A phenylalanine lies amid the strands of the target, a superoxide dismutase copper/zinc binding protein from Thermaceae, with nonpolar side chains around it and charged ones farther out. A 77-residue minibinder lays its second and third helices across this sheet. Every structure and binding outcome here is computed, and none has been measured.

Target sequence: MNRYTRFGAVLAVVGVLALAQQAAKPQVQYATITGAGGIEGTAVIMTLPSGEHKVFVQVEGLKPGSGSYANHIHYNDKGDANCQAQNGDKLVGLANLVADGKGYAVAFTELPTSVKYPSGTTYVNIHSNSPQPVGASIACGMVEMK

Starting binder: EKISKKKLKIIKKIIKDKNGENTDEKIYNMLQELMEKFESMGSYPPSKKEKELDKLKDEIRQLFKALRIAIKIAKKQ

Modelled complex:
Amino acid sequence: MNRYTRFGAVLAVVGVLALAQQAAKPQVQYATITGAGGIEGTAVIMTLPSGEHKVFVQVEGLKPGSGSYANHIHYNDKGDANCQAQNGDKLVGLANLVADGKGYAVAFTELPTSVKYPSGTTYVNIHSNSPQPVGASIACGMVEMK
Amino acid sequence: EKISKKKLKIIKKIIKDKNGENTDEKIYNMLQELMEKFESMGSYPPSKKEKELDKLKDEIRQLFKALRIAIKIAKKQ
């Protein structure tokens, strides 16, 4: 009597799970920033396994030596490609961009897990510094989905 | 160092290969290294800081231009 009962059914599934082990590794998303007067830049958004975010923004084409510019990550639930969605308090503040003598700015922002970060569609924008501290949006880019 | 040209080639390859398991980790490590260089310059004497910061900003600008191009190419693939 044998105790060899076997479950011989093997489902031939496509097997594959490209498992994104990304909960254990950083994830990186990008936004290409464009704006008035030839403003262009890149935001790189890095999501760590802890839930922290690090955001690196590089921009050029600002008015040389023109001071500090506010910039934000905005919720964009409706997918506004022109980055004009108004979100009220639904934004994430980033370190200001300070235009140097060549019109370049670079900034790095660390966002601890205590900062609520949007889980949906977002864009990064740059505000005019006239008026201070936050003028109209003059450049932006949608954050690419993974 | 002549890191920027080598890093630009690496970034273009990494972005182009969207199915690479380590793509995001490689980009993160490279940018983390640049951020650490940027932060370390806060302790430099003023004359050294100005010169080295200009160099680093130029490297960052070129790197991010290459990144924008690579992202655009990868999206069309």

Each mutant of the binder is compared with the parent sequence, the best design up to that point.

## Positions 28, 31 and 64

What happens with histidine in place of Tyr28, arginine in place of Leu31 and leucine in place of Phe64? Computed binding falls sharply, and no reliable pose emerges. In the parent, Tyr28 and Leu31 flank the target's Met46, while Phe64 covers its Thr42, Val44, Phe56 and Gln58. Less nonpolar cover and an added charge probably suit this patch poorly, though no single replacement can be blamed.

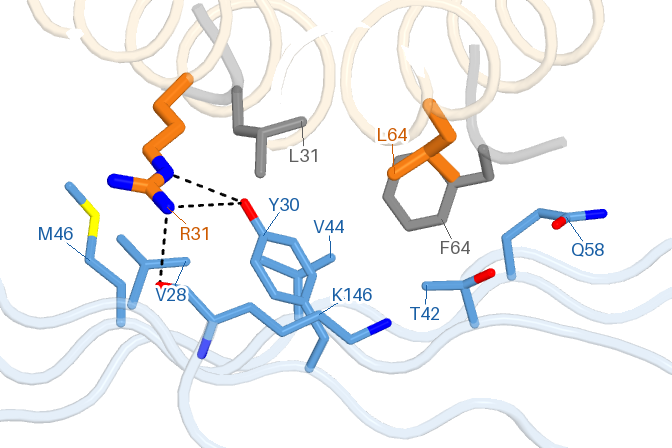
Leucine in place of Phe64 and arginine in place of Leu31, with old side chains gray, new ones orange, and target residues including Val44, Met46 and Gln58 blue. Only one of the repeated predictions is pictured each time, with dashes for its possible hydrogen bonds; only those that persist from model to model count as bonds in the text.

## Positions 24, 68 and 75

How about glycine in place of Asp24, asparagine in place of Arg68 and methionine in place of Lys75? This mutant is expected to reduce affinity. It gives up salt bridges to the target's Lys146, Glu60 and Glu144, respectively, although Met75 still rests against Glu144. Their separate contributions cannot be told apart.

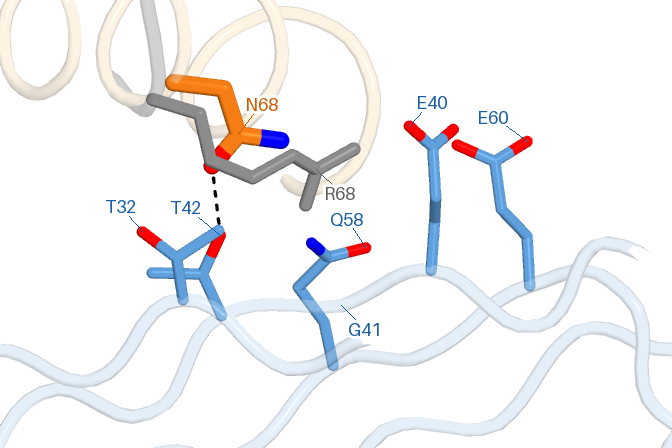
Asparagine in place of Arg68, near the target's Thr42, Gln58 and Glu60.

## Position 31

What does glutamate in place of Leu31 do? It brings a predicted loss. Leucine lies on the target's Val44 and Met46, whereas glutamate, in a shifted pose, moves to its Val28 and Tyr30 and hydrogen-bonds to the latter. A carboxylate is costly to bury, which may explain the move.

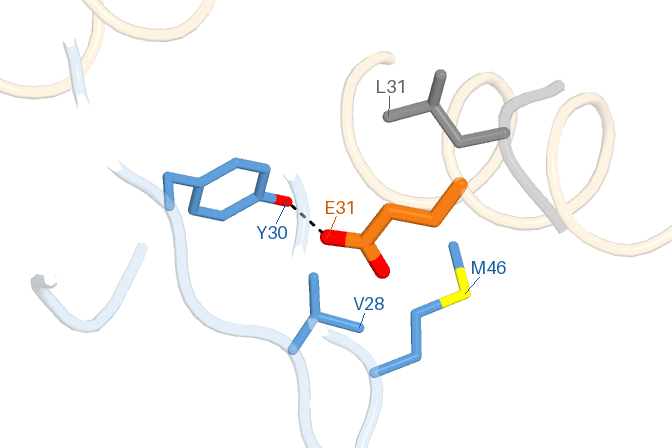
Glutamate in place of Leu31, with the old binder overlaid on the new pose, near the target's Val28, Tyr30 and Met46.

## Position 64

How does tyrosine in place of Phe64 fare? Computed binding goes down. The new hydroxyl allows a hydrogen bond to the backbone of the target's Phe56, but the ring leaves the target's Val44. The extra bond apparently does not repay the altered fit.

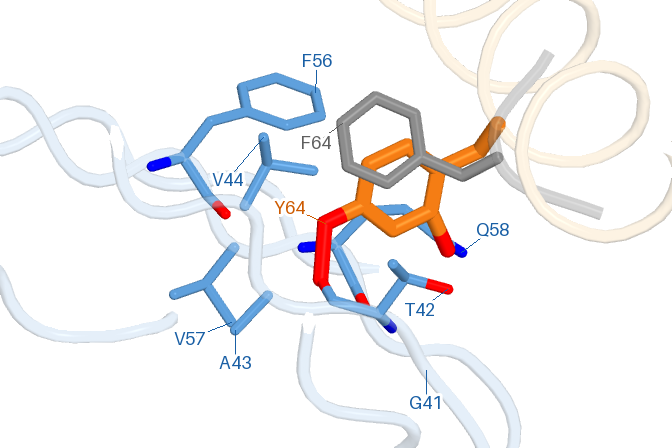
Tyrosine in place of Phe64, among the target's Thr42, Val44, Phe56 and Gln58.

## Positions 25, 64 and 71

What follows from lysine in place of Glu25, histidine in place of Phe64 and leucine in place of Ile71? The predicted loss is large, with no dependable pose. In the parent, Glu25 only grazes the target's Lys25 and Pro26, and Ile71 meets its Tyr30. A smaller, polar ring at the central position 64 is a plausible cause, but is not tested alone.

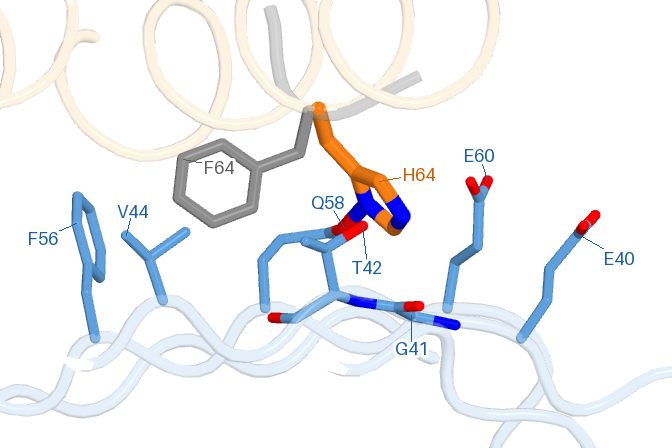
Histidine in place of Phe64, near the target's Thr42, Val44 and Phe56.

## Positions 22, 24 and 68

And valine in place of Asn22, glycine in place of Asp24 and aspartate in place of Arg68? Together they are expected to reduce affinity greatly. The pose moves, and links to the target's Lys25, Lys146 and Glu60 disappear. Asp68 hydrogen-bonds to the target's Thr32, but also brings negative charge toward an acidic edge of the sheet.

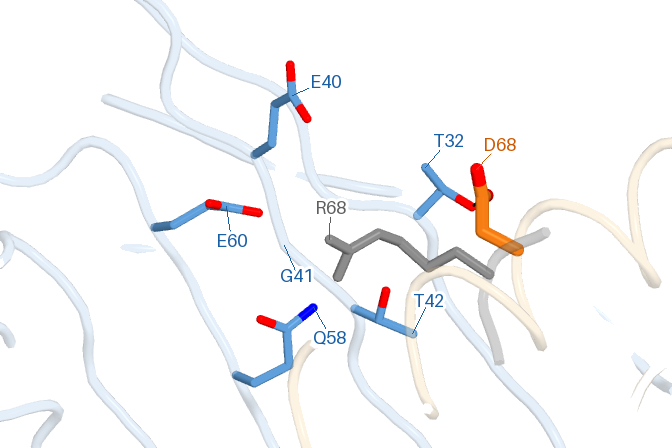
Aspartate in place of Arg68, near the target's Thr32, Glu40 and Glu60.

## Position 64 again

What comes of tryptophan in place of Phe64? Predicted affinity drops. The larger ring keeps the target's Thr42 and Val44 but loses its Phe56 and Gln58, and the binder's Arg68 sheds contacts too. With the tyrosine result, this suggests a space that fits phenylalanine closely.

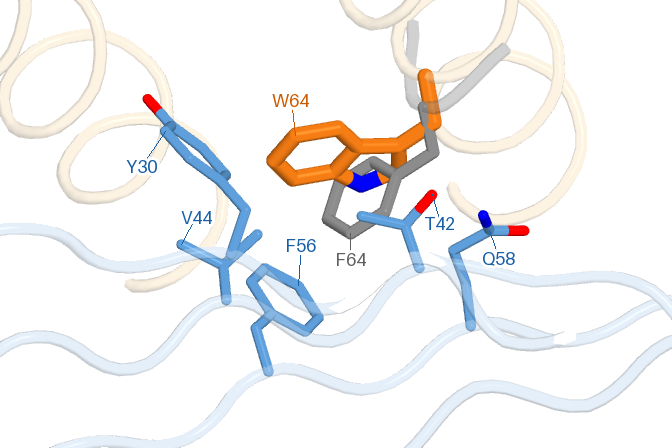
Tryptophan in place of Phe64, beside the target's Thr42, Val44, Phe56 and Gln58.

## Position 68

What is the effect of alanine in place of Arg68? Computed binding is essentially unchanged, and the parent sequence stays. Arginine's hydrogen bonds to the target's Thr42 and Gln58 and its salt bridge to Glu60 all go, leaving alanine just brushing Thr42. Those bonds seem to add little, perhaps because water serves exposed polar groups equally well.

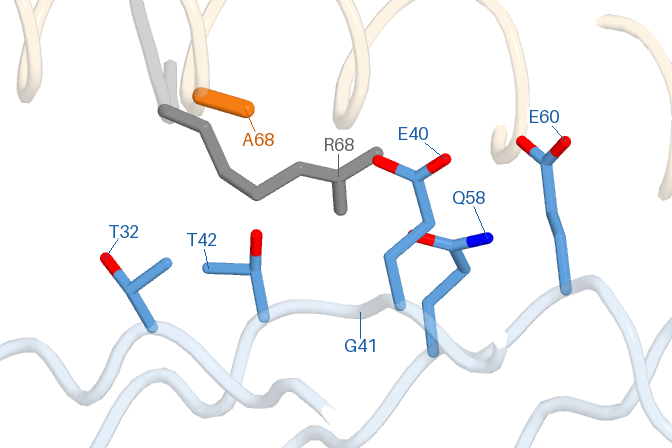
Alanine in place of Arg68, near the target's Thr42, Gln58 and Glu60.

## Position 57

Does methionine in place of Lys57 change anything? It gives a predicted gain, and this mutant becomes the parent sequence. Lysine pairs with the target's Asp100 and touches its Val106; methionine gives up the salt bridge and lies along Tyr104, Ala105 and Val106. A flexible, uncharged chain probably suits this nonpolar strand better.

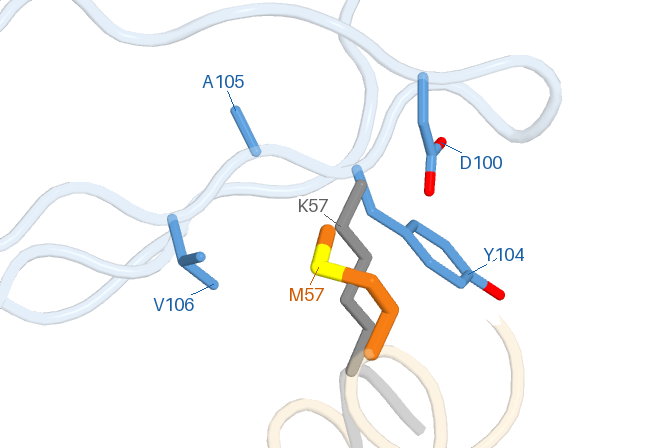
Methionine in place of Lys57, with the target's Asp100, Tyr104, Ala105 and Val106.

## Position 68 again

What about aspartate in place of Arg68, by itself? Computed binding goes far down. Arginine's bonds to the target's Thr42, Gln58 and Glu60 give way to a faint contact with its Thr32. Since alanine is tolerated, repulsion from the target's Glu40 and Glu60 is a likelier cause than the missing bonds.

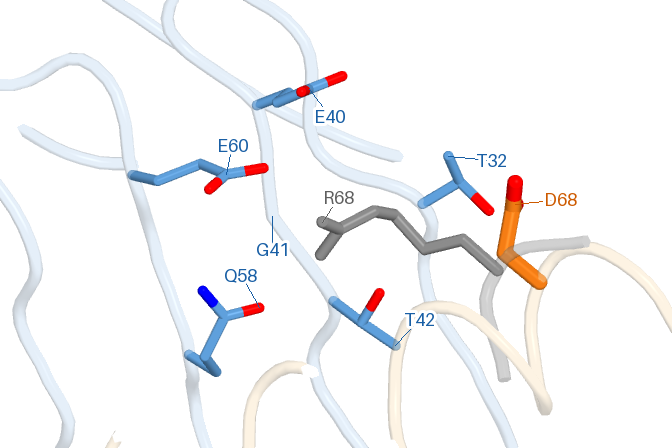
Aspartate in place of Arg68, with the target's Thr32, Glu40 and Glu60.

## Position 67

Does isoleucine in place of Leu67 matter? The replacement is expected to reduce affinity. Leucine sits against the target's Tyr30, while isoleucine loses that ring and hardly reaches the target's Val44. The two are the same size, so the position of the branch may be what counts.

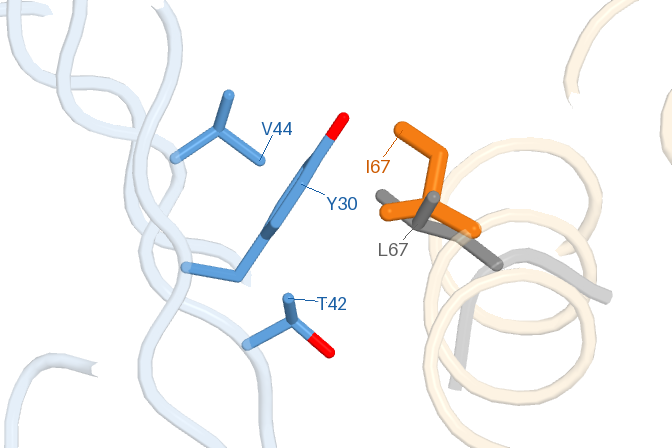
Isoleucine in place of Leu67, near the target's Tyr30, Thr42 and Val44.

## Position 23

What does serine in place of Thr23 bring? Predicted affinity holds about level, and the parent sequence is kept. Neither residue makes lasting contact with the target, so the missing methyl group probably has little to affect.

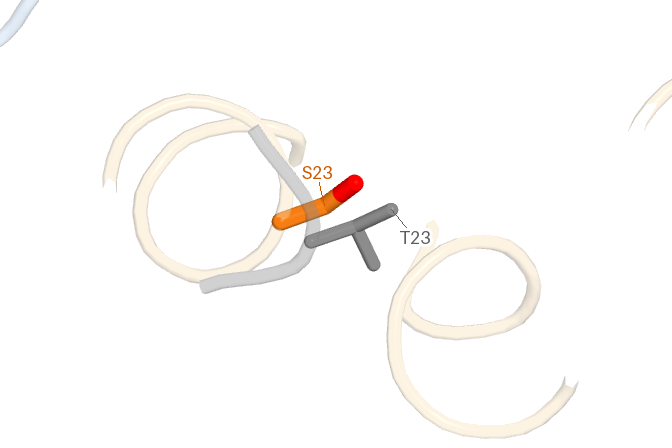
Serine in place of Thr23, with no target residue near enough to show.

## Position 38

How does the binder respond to tyrosine in place of Phe38? The result is a predicted loss. The ring moves from the target's Val106 to its Phe108, and the binder's Glu39 comes close to the like-charged target Glu110. These changes may contribute, but do not clearly explain the outcome.

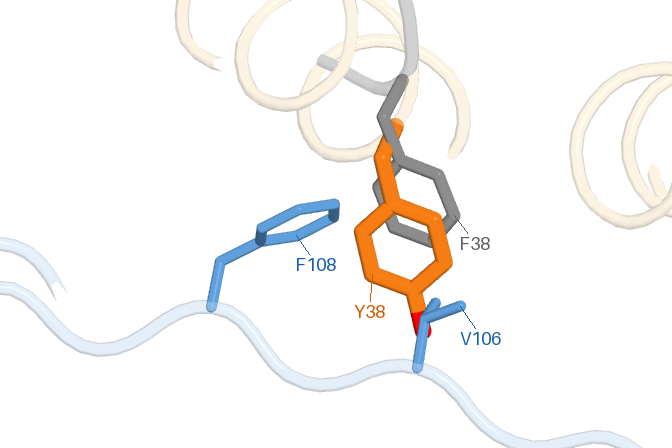
Tyrosine in place of Phe38, beside the target's Val106 and Phe108.

## Position 35

What happens with lysine in place of Met35? Computed binding declines. The pose shifts, and methionine's contact with the target's Phe108 is traded for contact with its Phe56 and a salt bridge to its Glu110. The new pair evidently falls short, possibly because the target's Lys54 is also in this region.

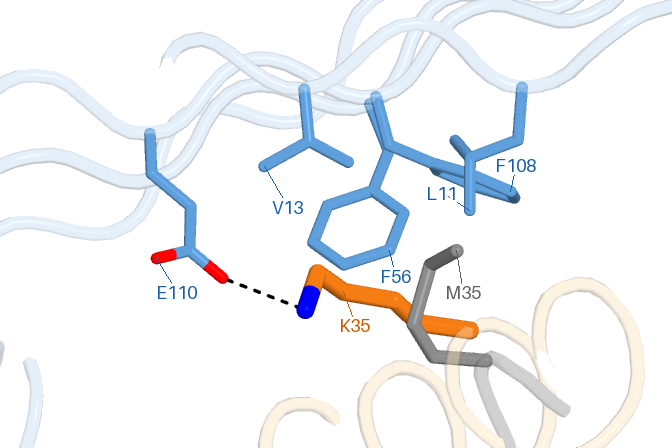
Lysine in place of Met35, with the old binder overlaid on the new pose, near the target's Phe56, Phe108 and Glu110.

## Positions 24, 32 and 67

What of leucine in place of Asp24, methionine in place of Gln32 and tryptophan in place of Leu67? A large predicted loss follows. The first two remove polar links to the target's Lys146 and Lys54, while tryptophan spreads over its Tyr30 and Thr42. The pose shifts and the binder's Leu31 leaves the target's Met46, so either lost bonds or added bulk could be responsible.

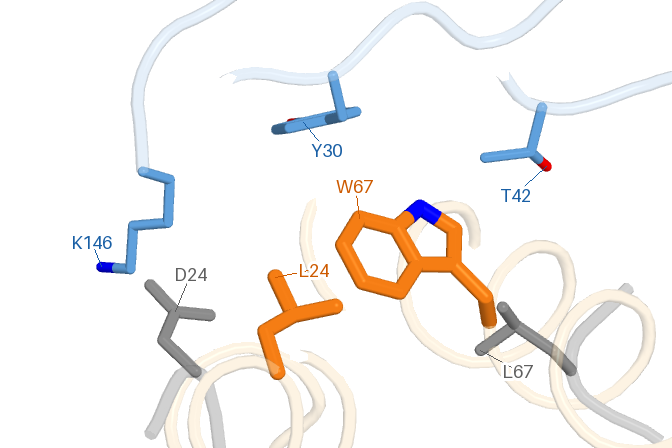
Leucine in place of Asp24 and tryptophan in place of Leu67, with the old binder overlaid on the new pose, near the target's Tyr30, Thr42 and Lys146.

## Positions 35, 38 and 71

How do glutamate in place of Met35, tyrosine in place of Phe38 and leucine in place of Ile71 work together? They are expected to enhance affinity, and all three enter the parent sequence. In a shifted pose, Glu35 forms a salt bridge with the target's Lys54, keeps its Phe108 and adds its Phe56. Tyr38 now spans the target's Val106 and Phe108, and Leu71 reaches its Lys146 as well as Tyr30. The binder's Gly20 and Thr23 also hydrogen-bond to that lysine. Tyr38 alone gives a predicted loss, so context seems to matter, and the credit belongs to the combination.

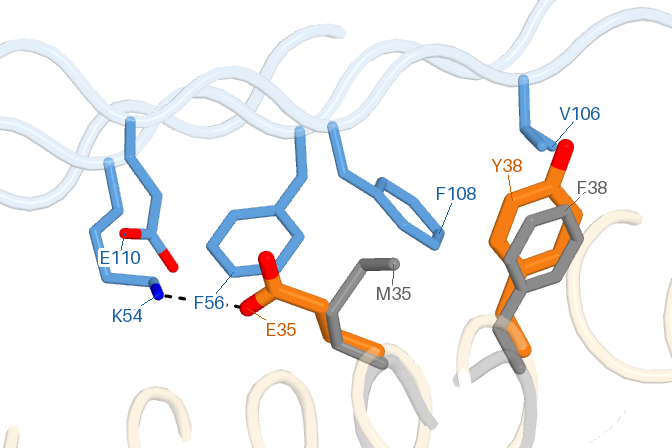
Glutamate in place of Met35 and tyrosine in place of Phe38, with the target's Lys54, Phe56, Val106 and Phe108.

## Position 68 in this parent

How does aspartate in place of Arg68 fare now? Computed binding again drops steeply. Arginine's hydrogen bonds to the target's Gly41 backbone and Thr42 are exchanged for one to its Thr32, and several contacts with its Lys146 vanish. Here Arg68 has no salt bridge to lose, which again points to the added negative charge.

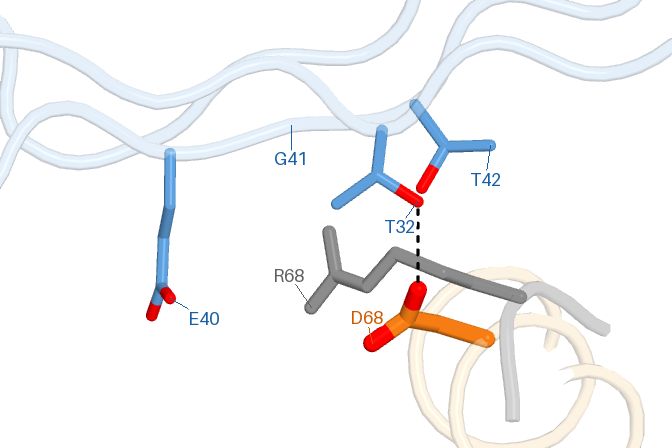
Aspartate in place of Arg68, near the target's Thr32, Glu40, Gly41 and Thr42.

## Position 74

What does tryptophan in place of Ala74 do? It is expected to reduce affinity substantially. Alanine has no stable contact with the target, while tryptophan presses on its Lys146. The pose moves, the binder's Thr23 loses its hydrogen bond to that lysine, and the binder's Ile27 leaves the target's Val28. The ring probably crowds this corner.

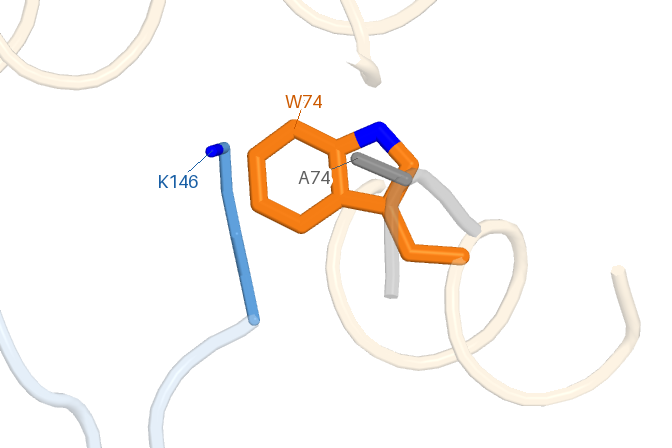
Tryptophan in place of Ala74, beside the target's Lys146.

## What the target wants

The best design carries Glu35, Tyr38, Met57 and Leu71. It shows a large predicted gain over the start, with a confidently modelled interface.

Final binder: EKISKKKLKIIKKIIKDKNGENTDEKIYNMLQELEEKYESMGSYPPSKKEKELDKLMDEIRQLFKALRIALKIAKKQ

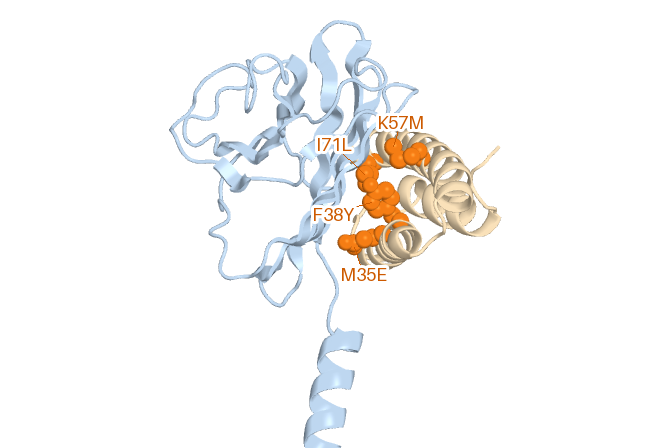
The whole final complex, with the target pale blue, the binder pale orange and side chains that differ from the start as orange spheres.

The predictions favor a closely fitted nonpolar center: phenylalanine at binder position 64 and leucine at 31, both meeting the target's Phe56, methionine at 57 along the target's Tyr104 to Val106, and leucine rather than isoleucine at 67. Glu35, Tyr38 and Leu71 are favored as a set. The binder's Tyr28 covers the target's Met46, and its Asp24 and Gln32 give the target's Lys146 and Lys54 polar partners, though none of these three is tested alone.

The predictions disfavor tyrosine or tryptophan at binder position 64, glutamate at 31, lysine at 35 and a bulky ring at 74. Position 68 accepts arginine or alanine, but aspartate there, near the target's acidic edge, consistently comes with a large predicted loss.